User: A lone tryptophan is the only aromatic residue at this largely helical site on a winged helix-turn-helix transcriptional regulator. I have an antibody Fv to pair with it, numbered sequentially along each chain.

Target: MADLDRSRNLWPQIADDLRRRLRSGEWAPGERFPGTVALAAEYGTAQATTQKAVVALRAEGWLRLEVGQGNYVTDTPPDGA

Starting Fv: VH: DVQLQESGPSLVKPSQTLSLTCSVTGDSVSSNNWSWIRKFPGNRLEYMGYVDSDGDTDYNPSLKSRISITRDTSKNQYYLDLNSVTTEDTATYYCANFELEYWGQGTLVTVSA VL: DIVLTQSPATLSVTPGNSVSLSCRASQSVYRGLHWYQQKSHESPRLLIKYADQLESGIPSRFRGRGRGTRFRLSINSVETEDFGMYFCQQLYGDPWTFGGGTKLEIK

How does the antibody sit?

Model: Every structure and outcome here is a computational prediction, judged at the interface, and none is measured. The heavy chain covers target A46 to A48 and Q51. The light chain lies along target V55 to E60 and reaches the tryptophan, W11. Both chains meet target K52.

User: What does heavy D52->Y do? The aspartate rests on target A48 and hydrogen bonds to the backbone of Q47 and A48.

Model: Predicted affinity is essentially unchanged, so the starting design remains the current lead. The tyrosine lies against target Q47 and A48 and hydrogen bonds to T36 and Q47, while heavy E99 loses its bond to target Q51. Gains and losses may cancel.

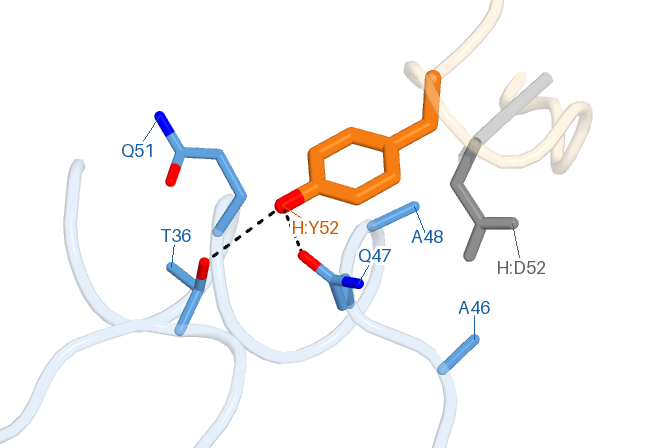
Heavy D52->Y near target T36, Q47 and A48, with the old side chain in gray, the new one in orange and target residues in blue. The close-ups each come from a single predicted structure, whose polar contacts are dashed; the discussion ignores those that don't recur across predictions.

User: What about heavy D52->E together with heavy N33->Y? The asparagine touches target A48 and hydrogen bonds to Q51.

Model: This mutant is expected to reduce affinity. It has no reliable modelled pose, so there are no new contacts to read. A ring at heavy 33 may crowd the helix, but either substitution could be responsible.

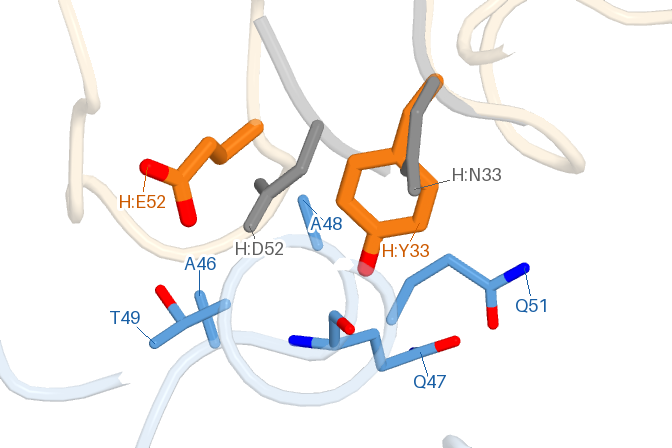
Heavy N33->Y and D52->E beside target A46 to T49 and Q51.

User: And heavy N33->W alone, replacing that same contact with target A48 and Q51?

Model: Affinity is again expected to fall, and the complex cannot be placed with confidence. With only one substitution involved, this strengthens the inference that heavy 33 has little room for an aromatic ring.

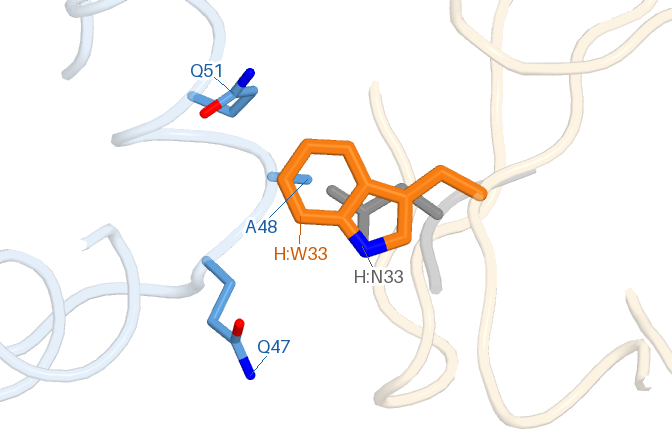
Heavy N33->W with target Q47, A48 and Q51.

User: Take heavy D58->S with light R31->M. The aspartate only grazes target K52, and the arginine makes a backbone-to-backbone hydrogen bond with target A59.

Model: The pair is expected to reduce affinity, and its pose is uncertain. Removing a negative charge near target K52 could matter. Methionine can make the same backbone bond as arginine, so that contact alone offers no explanation.

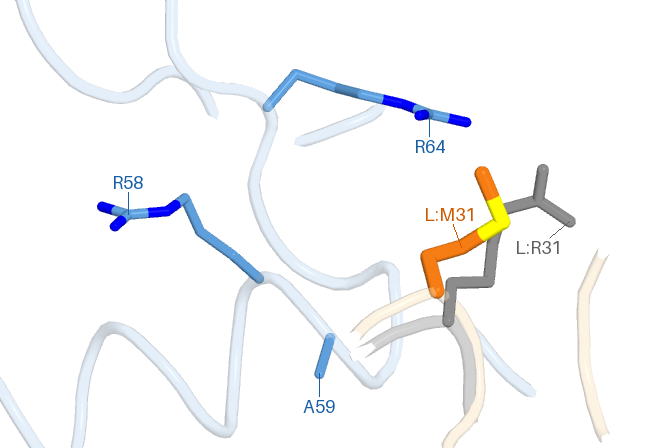
Light R31->M near target R58, A59 and R64.

User: How does heavy N33->E fare with heavy D56->S? The asparagine meets target A48 and Q51, and the aspartate rests on A46.

Model: Together they are expected to enhance affinity, and this mutant becomes the current lead. Heavy E33 only brushes target Q51 in this model, while heavy S56 hydrogen bonds to the A48 backbone. Heavy Y50 also bonds to that backbone, heavy D54 bonds to the backbone of target Q47, and heavy D52 settles against Q47. Heavy E99 lets go of target Q51 and V55. The small serine may help its loop approach the start of the helix, though the two effects cannot be separated.

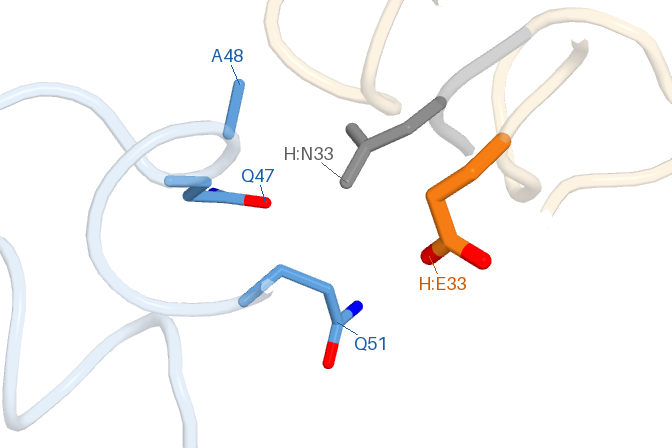
Heavy N33->E beside target Q47, A48 and Q51.

User: On that lead, what about light E55->D with light L91->M? The glutamate has no consistent target contact, and the leucine now just skims target V55.

Model: A large enhancement in affinity is expected, and both substitutions join the current lead. Light D55 still makes no lasting contact, light M91 lightly touches target V55 and A59, and light D94 now leans on target K52. Flexible methionine may suit that small hydrophobic patch, but these modest changes explain neither the size of the gain nor which substitution supplies it.

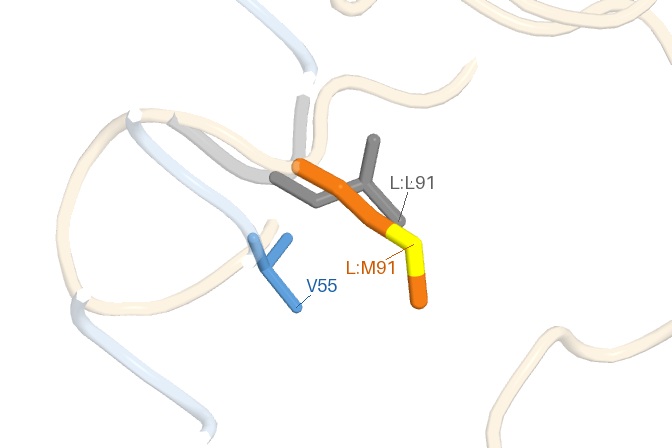
Light L91->M next to target V55.

User: Suppose heavy Y50->T comes with heavy D52->E. The tyrosine lies on target A48 and Q51 and bonds to the A48 backbone, and the aspartate sits against Q47 and A48.

Model: That is expected to reduce affinity sharply. The pose shifts, leaving heavy T50 scarcely touching target K52. Heavy E52 contacts target A46, A48 and T49, with hydrogen bonds to T49. Other contacts form, including heavy Y47 to target K52 and heavy D58 to target N9, but heavy E33 loses its bond to target Q51, and heavy S53 and D54 lose theirs to Q47. Removing the ring may unseat the loop, although the longer acid could contribute.

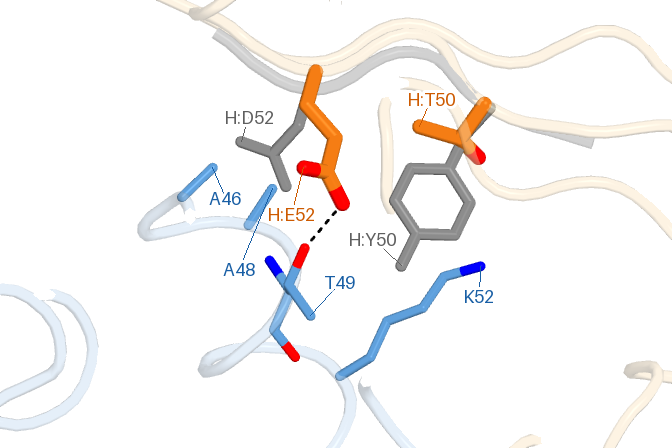
Heavy Y50->T and D52->E near target A46, A48, T49 and K52, with the old binder laid onto the new pose.

User: Heavy E99 forms a salt bridge with target R58. What happens with heavy E99->D?

Model: The shorter side chain is expected to enhance affinity, and it is carried into the current lead. Heavy D99 has no persistent target contact, so the salt bridge is gone, while heavy S56 gains a bond to the backbone of target Q47. The bridge appears dispensable, perhaps because exposed charge pairs often contribute little in water. The contacts do not fully account for the gain.

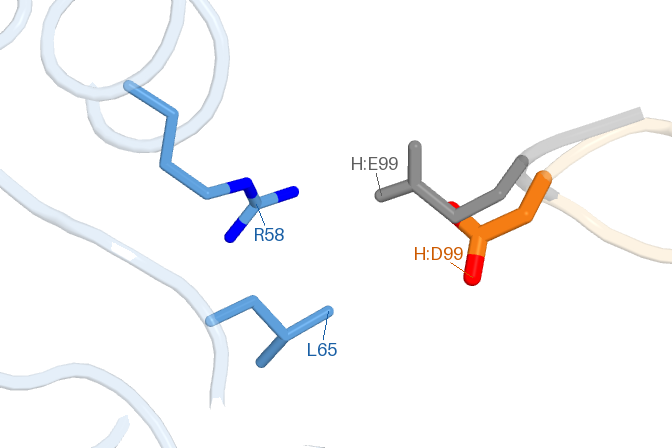
Heavy E99->D with target R58 and L65.

User: What about light W96->I? The tryptophan lies against target K52 and V55.

Model: Expect a steep reduction in affinity. Isoleucine keeps no regular contact with the target, and heavy S56 loses its bond to the Q47 backbone. The broad indole probably covers the valine and the lysine's hydrocarbon stem in a way the smaller side chain cannot.

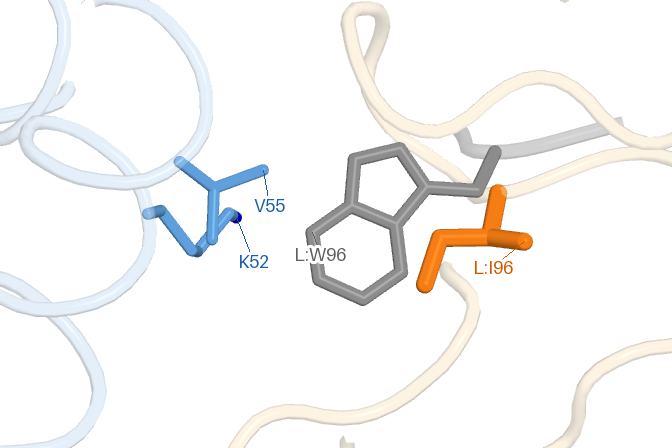
Light W96->I beside target K52 and V55.

User: And light M91->F, where methionine makes glancing contact with target V55 and A59?

Model: This mutant is expected to reduce affinity greatly. Phenylalanine presses more fully on both residues, heavy Y50 meets target K52, and light Y92 and D94 gain bonds to target R19 and N9. However, heavy E33 and Y50 lose their hold on target Q51, and heavy D54 loses a backbone bond to Q47. The rigid ring may improve local packing at the cost of the heavy chain's fit.

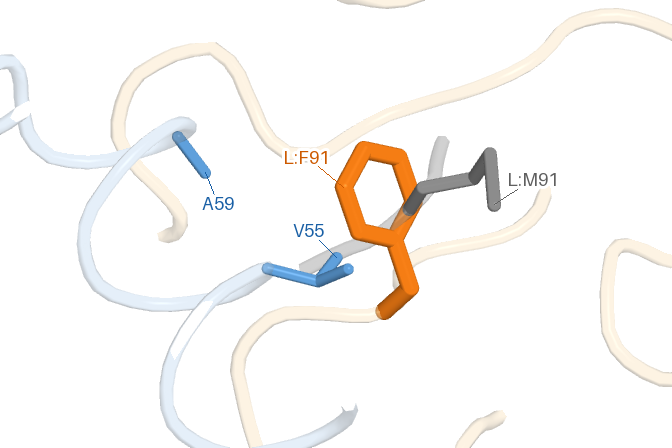
Light M91->F with target V55 and A59.

User: Heavy D54 nestles against target Q47, with hydrogen bonds involving both backbones. What does heavy D54->K do?

Model: Affinity is expected to drop a long way. The lysine only brushes target V37 and Q47. Heavy D52 gains a bond to the target A48 backbone and light Y30 reaches target A81, but heavy E33, heavy S56 and light D94 lose interactions with Q51, Q47 and K52, respectively. Aspartate plausibly suits the start of a helix, where exposed backbone NH groups welcome an acceptor, and lysine's side chain offers none.

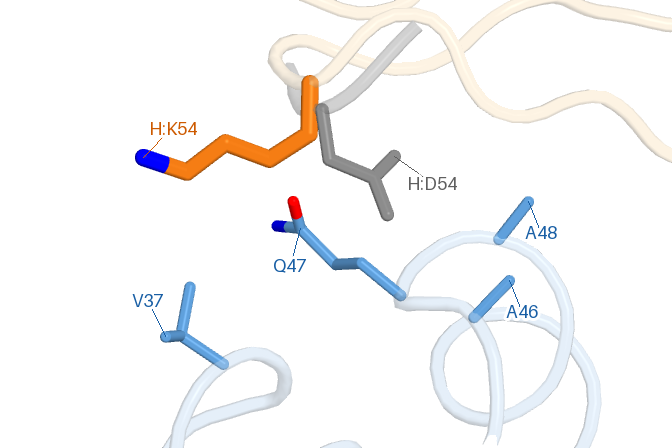
Heavy D54->K near target V37, A46, Q47 and A48.

User: Consider heavy S56->H with light Y92->E. The serine bonds to the backbone of target Q47 and A48. The tyrosine covers target A56, A59 and E60 and hydrogen bonds to E60.

Model: The expected result is much reduced affinity, with no dependable pose. Histidine may be too large for the serine's spot, while glutamate gives up the ring and could repel target E60. Either might be enough.

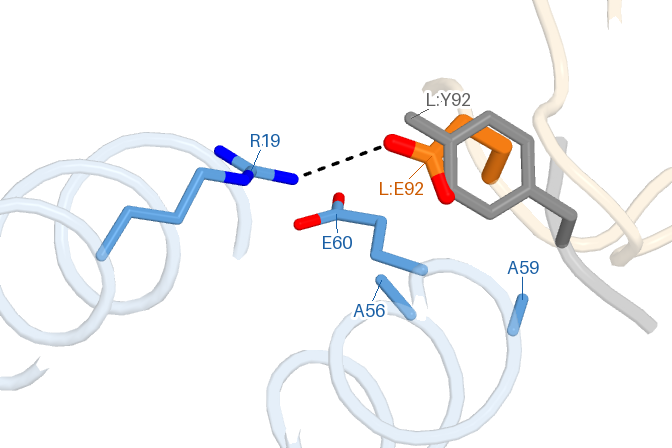
Light Y92->E among target R19, A56, A59 and E60.

User: What of heavy D58->R plus light V29->M? In the current lead, the aspartate lies against target K52 and forms a salt bridge with it, and the valine hardly touches target A59.

Model: These are expected to reduce affinity substantially, and no convincing pose emerges. Arginine would put a positive charge beside the lysine, a likely penalty, though the methionine's share is unknown.

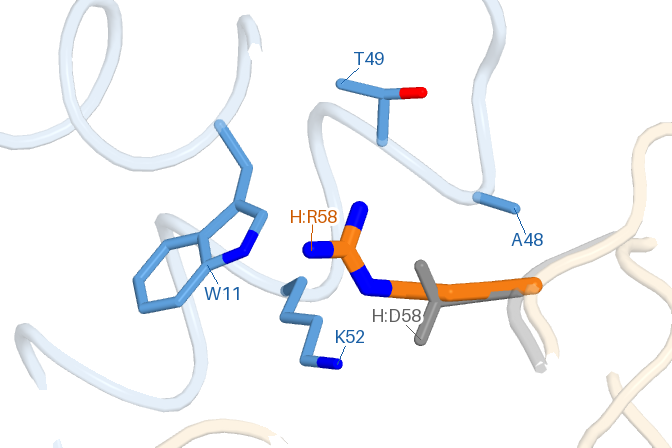
Heavy D58->R near target W11, A48, T49 and K52, with the mutant laid onto the earlier design's pose.

User: And heavy D58->Y alone, at that same salt bridge to target K52?

Model: Here too, a large reduction in affinity is expected. Tyrosine still lies against the lysine but cannot pair with its charge. Heavy D52 gains a bond to the target A48 backbone, while heavy E33 and Y50 lose contacts with Q51 and heavy D54 loses a backbone bond to Q47. Along with the serine and arginine mutants, this suggests the negative charge matters.

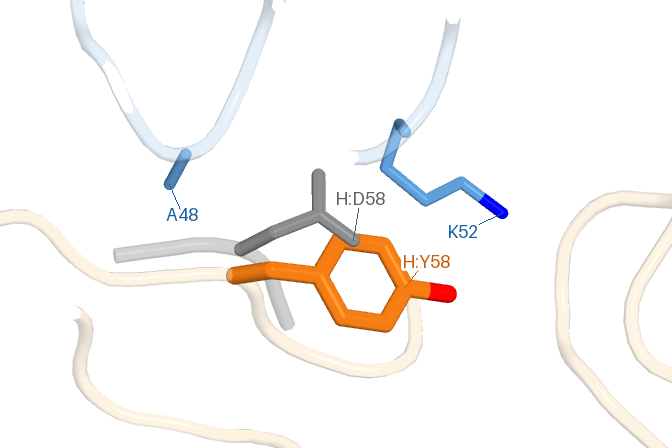
Heavy D58->Y with target A48 and K52.

User: How about light Y30->V with light W96->I? The tyrosine rests on target E60, and the tryptophan on K52 and V55.

Model: Expected affinity falls far below that of the current lead, and the pose is unresolved. Light W96->I is already costly alone, so this says little about light Y30.

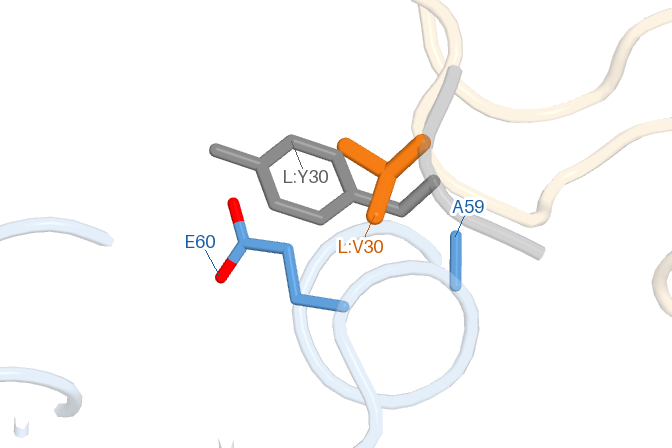
Light Y30->V beside target A59 and E60.

User: Which design comes out best, and what does this target want?

Model: The best carries heavy N33->E, D56->S and E99->D with light E55->D and L91->M. Its interface is confidently modelled, and it is expected to enhance affinity greatly over the start.

Final Fv: VH: DVQLQESGPSLVKPSQTLSLTCSVTGDSVSSNEWSWIRKFPGNRLEYMGYVDSDGSTDYNPSLKSRISITRDTSKNQYYLDLNSVTTEDTATYYCANFDLEYWGQGTLVTVSA VL: DIVLTQSPATLSVTPGNSVSLSCRASQSVYRGLHWYQQKSHESPRLLIKYADQLDSGIPSRFRGRGRGTRFRLSINSVETEDFGMYFCQQMYGDPWTFGGGTKLEIK

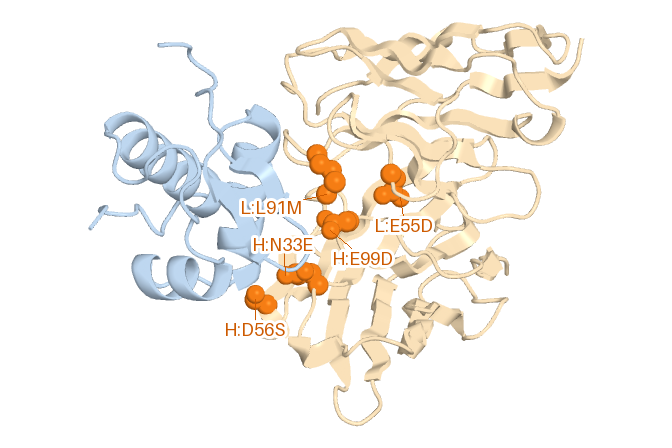
The whole final complex, with the target in pale blue, the binder in pale orange and side chains that differ from the start as orange spheres.

The predictions favor short polar side chains around target Q47 and A48, especially aspartate at heavy 54, accompanied by serine at heavy 56. Target Q51 is met by heavy E33 and the rings of heavy Y50 and F98. Target K52 favors an acid at heavy 58 and the broad ring of light W96, which also covers V55; light D94 supplies a second salt bridge and touches target W11. Light Y92 spans target A56, A59 and E60, though its contribution is not isolated.

The predictions argue against aromatic rings at heavy 33 and light 91, lysine at heavy 54, removing the charge at heavy 58, and shrinking light W96. The salt bridge to target R58 appears optional, and extra contacts are a poor trade when they loosen the heavy chain's hold on target Q47 and Q51.